User: A lysine stands among the largely nonpolar strands of this site on UPF0237 protein BWY41_01679. What does a nanobody need in order to fit there?

Target: MSINDIASSNFAEEQPAEQQDKVVITVVGKDRVGIIAAVTSLLAENQVNIEDITQKILNEYFTMILIGDLSHCAISLADLKKHLIQKGEEIGVQIFLQHTSVFQAMHRI

Starting nanobody: QLQLVESGGGLVQAGGSMRLSCAASRNIFHYEMGWHRQAPGKQRELVAKILVNITDYADSVKGRFTISRDNTKNTVYLQMNSLKVEDTAVYYCAASLLFSSPEYWGQGTQVTVSS

Here is the predicted structure of the unmutated complex.
């Protein structure tokens, strides 16, 4: 099972219309020009509010993690994932998305 | 809550090898996972970290240690080769989301390298 398969299996495709939840999105790529703009523009187009976003260079790779709020998102989680993966292919980066219960560590302690 | 449990520590002769494991109670795919160590009387220091498949190492262990992960088992490994007495420490597994300071720590496993 690949890393992409694991992230996909946790994508909860059996619940495509859920919108109350949060997601973590991780982006990894070598070239960083325009990556943030491309990903954040797609999220804005689908009314996904970005609650947190951080990035850094890890061993010469651009890495970014963001937390999105799906409360006002008009498309299903499955469709959002498809759009993000397609965007990643267009700009030459890997994009991974994980829903809800994995993000319980994001609740403040 | 994410819980981390280290295993695999013990006594090993200098020049030897040892593999540490860190089992996580939940999916760790989006976490930056790391190994830290603390020798007696010293500050805890980062040894290695991994996000997705991107790794990074402290200079003191580069070329001798390898961090890896098995996401199907929610487990992170530290393969330690060419061990030196200076590697003697308690090794801790740690997890961070959003590149913050690690929020979750294991209880640690002792590694002792004898000359």
């Amino acid at each position: 099972m690949s890393i992409n398969d694991i992230a996909s299996s946790n994508f909860a495709e059996e619940q495509p219309a859920e919108q109350q939840d949060k997601v973590v999105i991780t982006v990894v790529g070598k070239d960083r020009v325009g990556i943030i703009a491309a990903v954040t523009s797609l999220l804005a187009e689908n009314q996904v509010n970005i609650e947190d976003i951080t990035q850094k260079i890890l061993n010469e790779y651009f890495t970014m993690i963001l937390i999105g709020d799906l409360s006002h998102c008009a498309i299903s989680l499955a469709d959002l994932k498809k759009h993000l993966i397609q965007k990643g292919e267009e700009i030459g980066v890997q994009i991974f998305l994980q829903h809800t219960s994995v993000f319980q560590a994001m609740h403040r302690i | 809550q994410l819980q981390l449990v280290e295993s695999g520590g013990g006594l090993v002769q200098a020049g030897g090898s040892m593999r540490l494991s860190c089992a996580a109670s939940r999916n760790i795919f989006h976490y930056e996972m790391g190994w830290h160590r603390q020798a007696p009387g010293k500050q805890r220091e980062l040894v290695a970290k991994i996000l997705v498949n991107i790794t990074d190492y402290a200079d003191s262990v580069k070329g001798r240690f390898t961090i890896s992960r098995d996401n199907t088992k929610n487990t992170v490994y530290l393969q330690m080769n060419s061990l030196k007495v200076e590697d003697t420490a308690v090794y801790y597994c740690a997890a961070s989301l959003l590149f913050s300071s690690p929020e979750y720590w294991g209880q640690g496993t002792q590694v002792t390298v004898s000359s």

Reply: That lysine is target K56, which forms a salt bridge with binder E32 and also lies near binder K49. The binder's CDR1 loop covers target F96, CDR2 reaches V28 and L58, and CDR3 rests around T54 and I65. Numbering is sequential along each chain, not by an antibody scheme. All structures and binding effects here are computed, with nothing measured.

User: How does binder L51→W fare?

Reply: It is predicted to be severely damaging. Binder L51 nestles against target T63 and I65, and with tryptophan there is no reliable pose. The large ring probably lacks room against the strands.

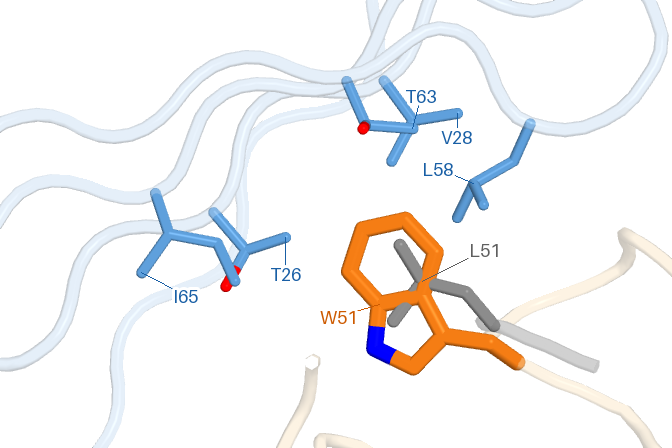
Binder L51→W near target V28, T63 and I65, with the old side chain gray, the new one orange and target residues blue. Only one of the repeated predictions is pictured each time, with dashes for its possible hydrogen bonds; some don't hold up in repeat predictions, and the text doesn't count them.

User: What about H30→I with T55→H?

Reply: The pair is predicted to be very damaging. Binder H30 hydrogen-bonds to target T26 amid V24, F96 and Q98, while binder T55 has a backbone hydrogen bond to target N59. The variant cannot be placed confidently. Isoleucine's inability to replace histidine's hydrogen bond may contribute.

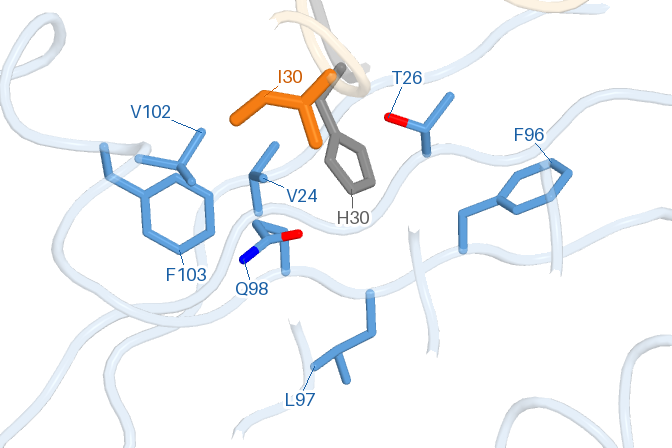
Binder H30→I, overlaid on the earlier pose, near target V24, T26 and F96.

User: And K49→R with S100→T?

Reply: This round is predicted to be advantageous, and both substitutions enter the baseline, the design that further changes build on. Like the lysine, binder R49 leans on target L58 near the positive K56. Binder position 100 makes no lasting contact either way, so the contacts leave the gain unexplained.

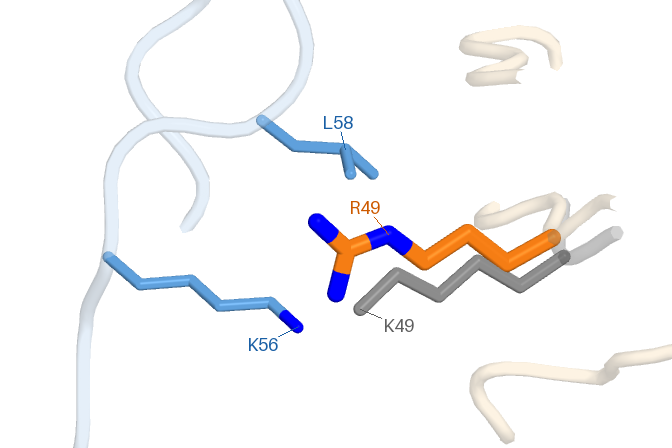
Binder K49→R beside target K56 and L58.

User: What do N53→D and D56→G do in CDR2?

Reply: They are predicted to be highly damaging. Binder N53 only grazes target Q94, while binder D56 rests against target L58 and N59. No dependable pose remains. Glycine may remove that support or loosen the loop, though the new charge at 53 could also matter.

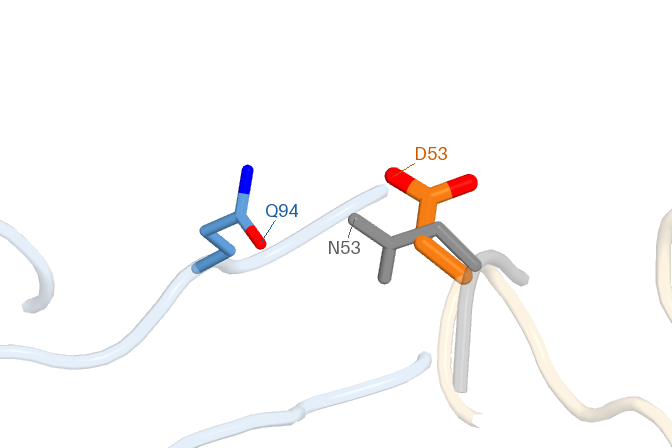
Binder N53→D, overlaid on the earlier pose, near target Q94.

User: How about F99→L in CDR3?

Reply: Leucine is predicted to be advantageous and joins the baseline. It keeps phenylalanine's contacts with target T54, Q55, K56, T63 and I65 and adds M64, although binder L98 loses target I65. The smaller, branched side chain may settle better against the strands.

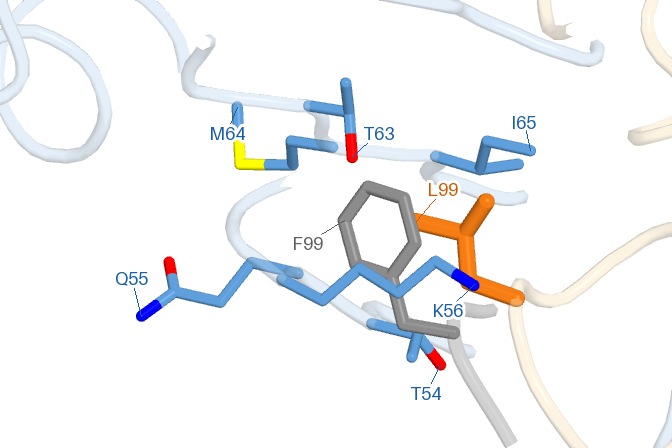
Binder F99→L among target T54, K56, M64 and I65.

User: Does Y104→H matter?

Reply: It is predicted to be tolerated, with little change, and is not kept. Neither side chain holds a contact with the target. Elsewhere, binder I54 loses target V28 at no evident cost.

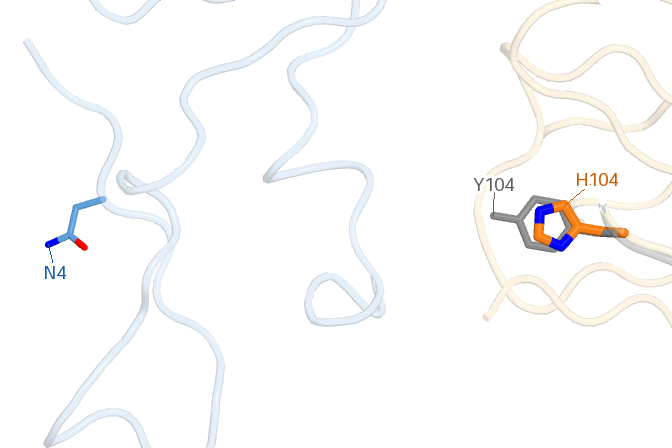
Binder Y104→H with target N4.

User: What follows from H30→Y with L99→A?

Reply: The prediction is strongly damaging. Binder Y30 touches target T26 and Q98 but loses the hydrogen bond and the contacts with V24, F96 and L97. Binder A99 trades leucine's broad packing for a backbone hydrogen bond to target K56. The pose shifts, and binder S96 and L97 also bond to that lysine, apparently without making up for the lost packing.

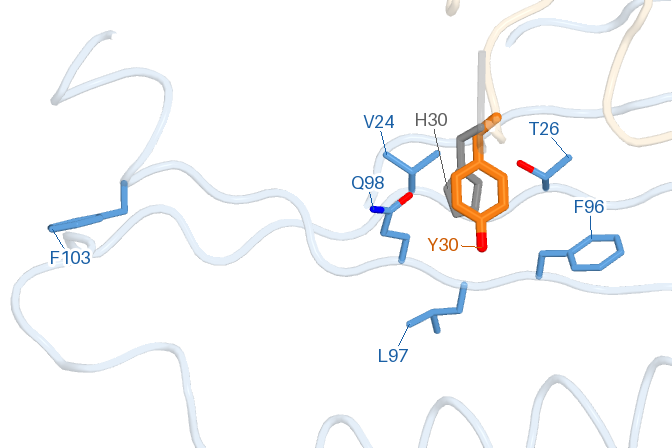
Binder H30→Y near target V24, T26, F96 and Q98.

User: And R49→K with L97→E?

Reply: Together they are predicted to be very damaging. In the baseline, binder R49 meets target L58 and binder L97 just brushes target I65; the variant has no trustworthy placement. Glutamate may be costly near a nonpolar surface, but its effect cannot be separated from the reversion.

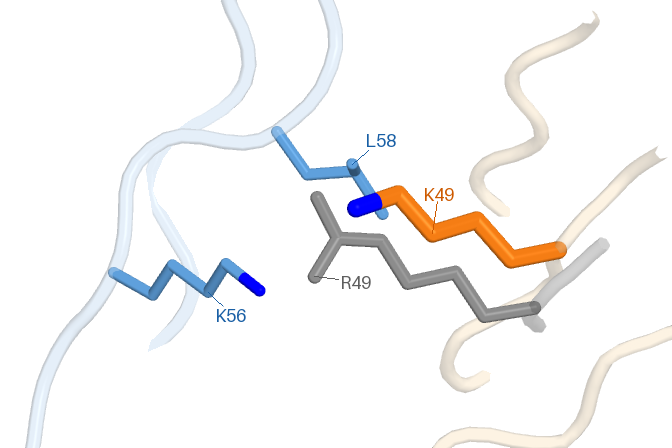
Binder R49→K beside target K56 and L58.

User: What happens with R26→L and T55→E?

Reply: The combination is predicted to be advantageous and becomes the baseline. Binder R26 lies against target F103, whereas L26 has no regular partner. Binder E55 retains the backbone hydrogen bond to target N59, a kind of bond that needs no particular side chain. The binder becomes more negative, but these contacts do not explain the improvement.

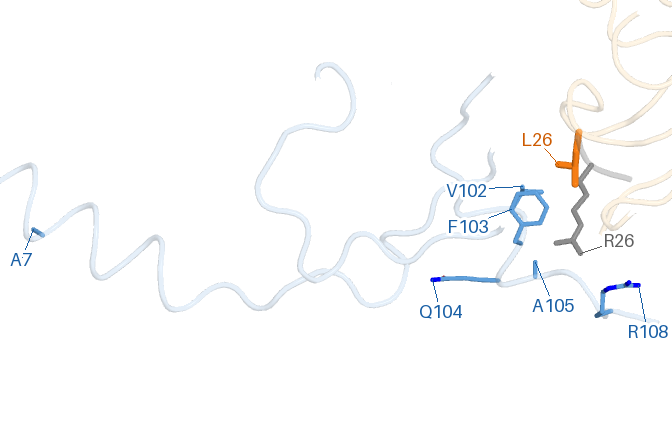
Binder R26→L near target F103, Q104 and R108.

User: How does H30→F with E55→T turn out?

Reply: It is predicted to be severely damaging. No convincing pose emerges to preserve the bonds to target T26 and N59. Threonine at binder position 55 supports a pose in earlier designs, so suspicion falls on phenylalanine, whose ring lacks histidine's hydrogen-bonding nitrogens.

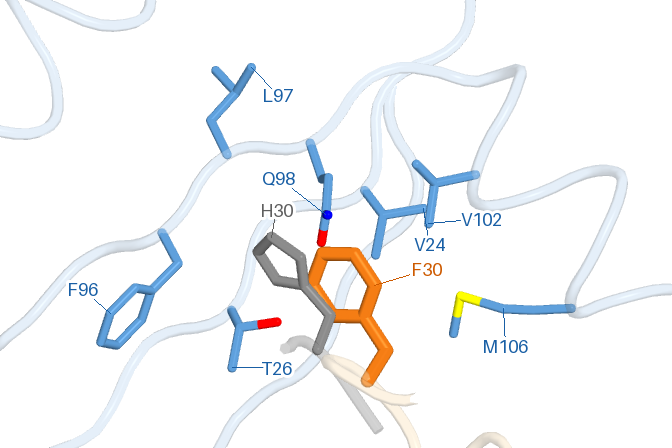
Binder H30→F near target V24, T26 and F96.

User: What about I54→V with L97→E?

Reply: This round is predicted to be highly damaging. The shorter binder V54 keeps target L58 and Y61 but loses V28. Binder L97, which touches target F103 in this baseline, gives way to a glutamate against target R108. The pose shifts, and binder H30 leaves target F96 and L97. New contacts from binder F29 to target Q98 and binder N53 to target Q94 seem poor compensation.

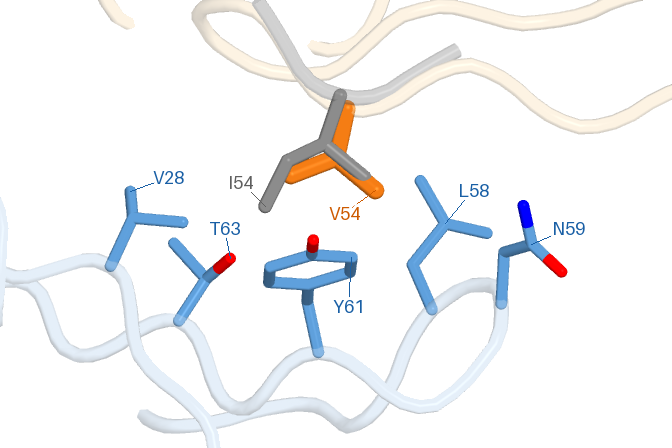
Binder I54→V near target V28, L58 and Y61.

User: And L26→Y with I54→F?

Reply: These are predicted to be strongly damaging. Binder Y26 gains target F103 and Q104, while binder F54 keeps target V28 and Y61 but loses L58. Binder L51 and V52 both come off target V28, suggesting that the ring at 54 crowds its CDR2 neighbors.

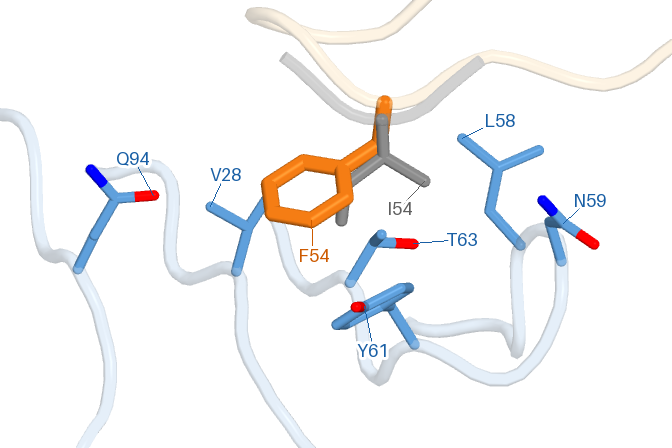
Binder I54→F near target V28, L58 and Y61.

User: What does L26→W do alone?

Reply: Tryptophan is predicted to be tolerated, about level with the baseline, so leucine stays. Neither engages the target steadily, and a new contact between binder L2 and target A105 brings no clear benefit.

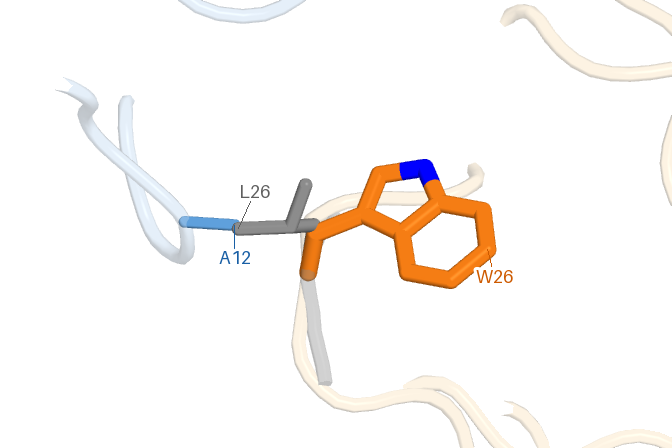
Binder L26→W with target A12, the old binder overlaid on the new pose.

User: What if L99→F restores the starting residue?

Reply: That is predicted to be damaging. Phenylalanine keeps the other contacts at this position but misses target M64, and binder L51 loses target V28. The single substitution thus favors leucine in both directions, plausibly because of its shape.

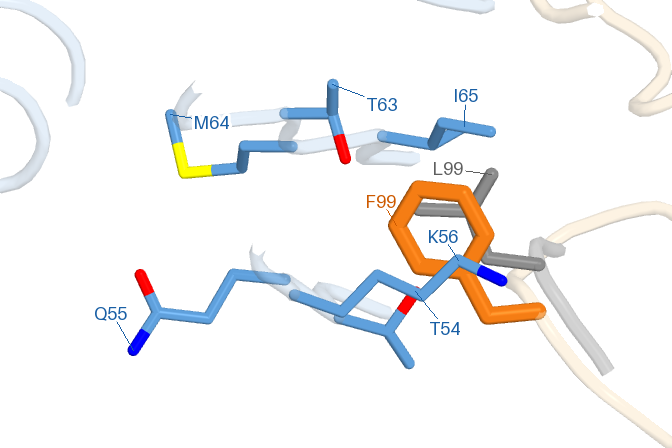
Binder L99→F among target T54, K56, M64 and I65.

User: How about E103→D?

Reply: It is predicted to be tolerated, making no real difference, and the baseline stands. Both side chains carry the same charge, and neither has a persistent target contact.

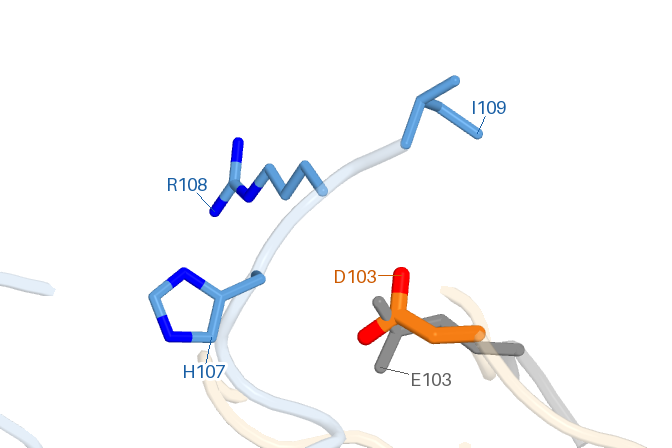
Binder E103→D with target H107, R108 and I109.

User: What comes of E32→G with L97→I?

Reply: A very damaging effect is predicted. Glycine removes the salt bridge to target K56, and binder I97 only skims target H107 where leucine meets F103. Binder V52 also loses target V28, and binder D56 loses target N59. Binder R49 no longer sits near the target lysine, but any relief from repulsion appears outweighed. The missing salt bridge is a likely contributor, though it is not isolated.

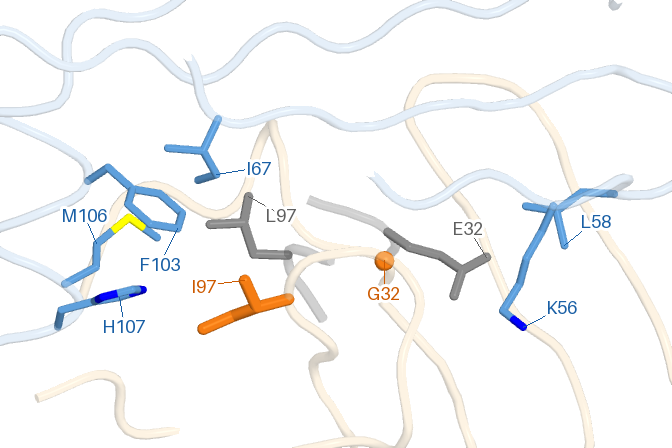
Binder L97→I and E32→G with target K56, F103 and H107.

User: And L98→Y?

Reply: Tyrosine is predicted to be damaging. It keeps leucine's contact with target D52 but loses I67, while binder L51 slips off target V28. A compact aliphatic side chain probably suits target I67 better than a long ring with a polar tip.

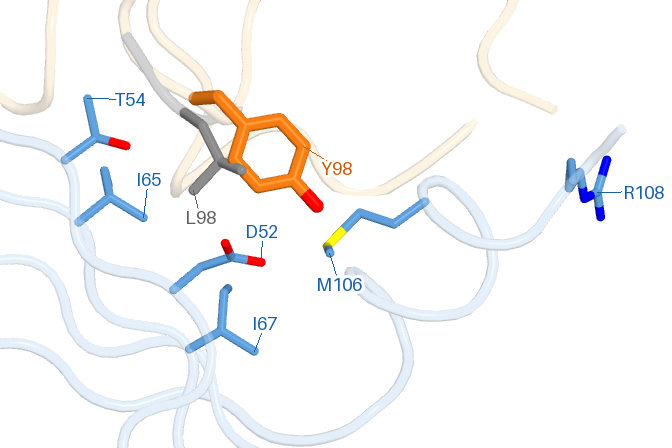
Binder L98→Y near target D52, I65 and I67.

User: Which design is best overall?

Reply: The one carrying R26→L, K49→R, T55→E, F99→L and S100→T. It is predicted to be far better than the start, with a confidently modelled interface.

Final nanobody: QLQLVESGGGLVQAGGSMRLSCAASLNIFHYEMGWHRQAPGKQRELVARILVNIEDYADSVKGRFTISRDNTKNTVYLQMNSLKVEDTAVYYCAASLLLTSPEYWGQGTQVTVSS

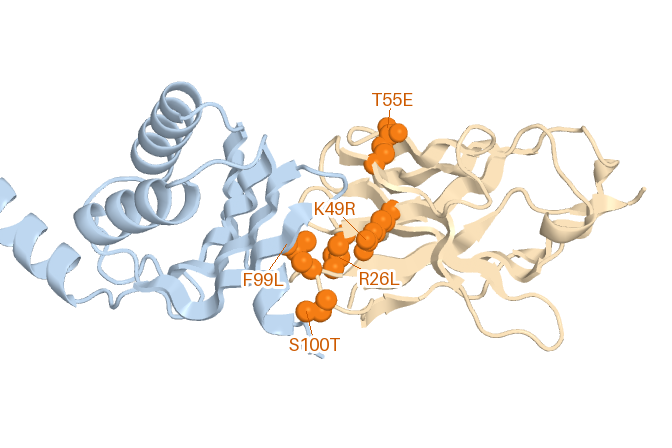
The final complex, with the target pale blue, the binder pale orange and side chains that differ from the start as orange spheres.

User: What does this target want from a binder?

Reply: The predictions favor medium-sized aliphatic side chains against its strands. Binder L51, V52 and I54 gather around target V28, binder L98 meets target I67, and binder L99 spans the strands bearing target T54 and M64. Single substitutions argue against tryptophan at 51, tyrosine at 98 and phenylalanine at 99.

Around that packing, the favored design keeps binder F29 on target F96, binder H30 hydrogen-bonded to target T26, an acidic binder E32 opposite target K56, and binder D56 against target L58 and N59. The evidence for H30, E32 and D56 comes only from paired substitutions, as does that for L26, R49, E55 and T100. With the same caution, the predictions disfavor resizing binder I54, shrinking L99 to alanine or placing glutamate at 97. Binder positions 26, 103 and 104 accept some variation, but the predictions do not favor new contacts at the rim when they come with lost packing on the strands.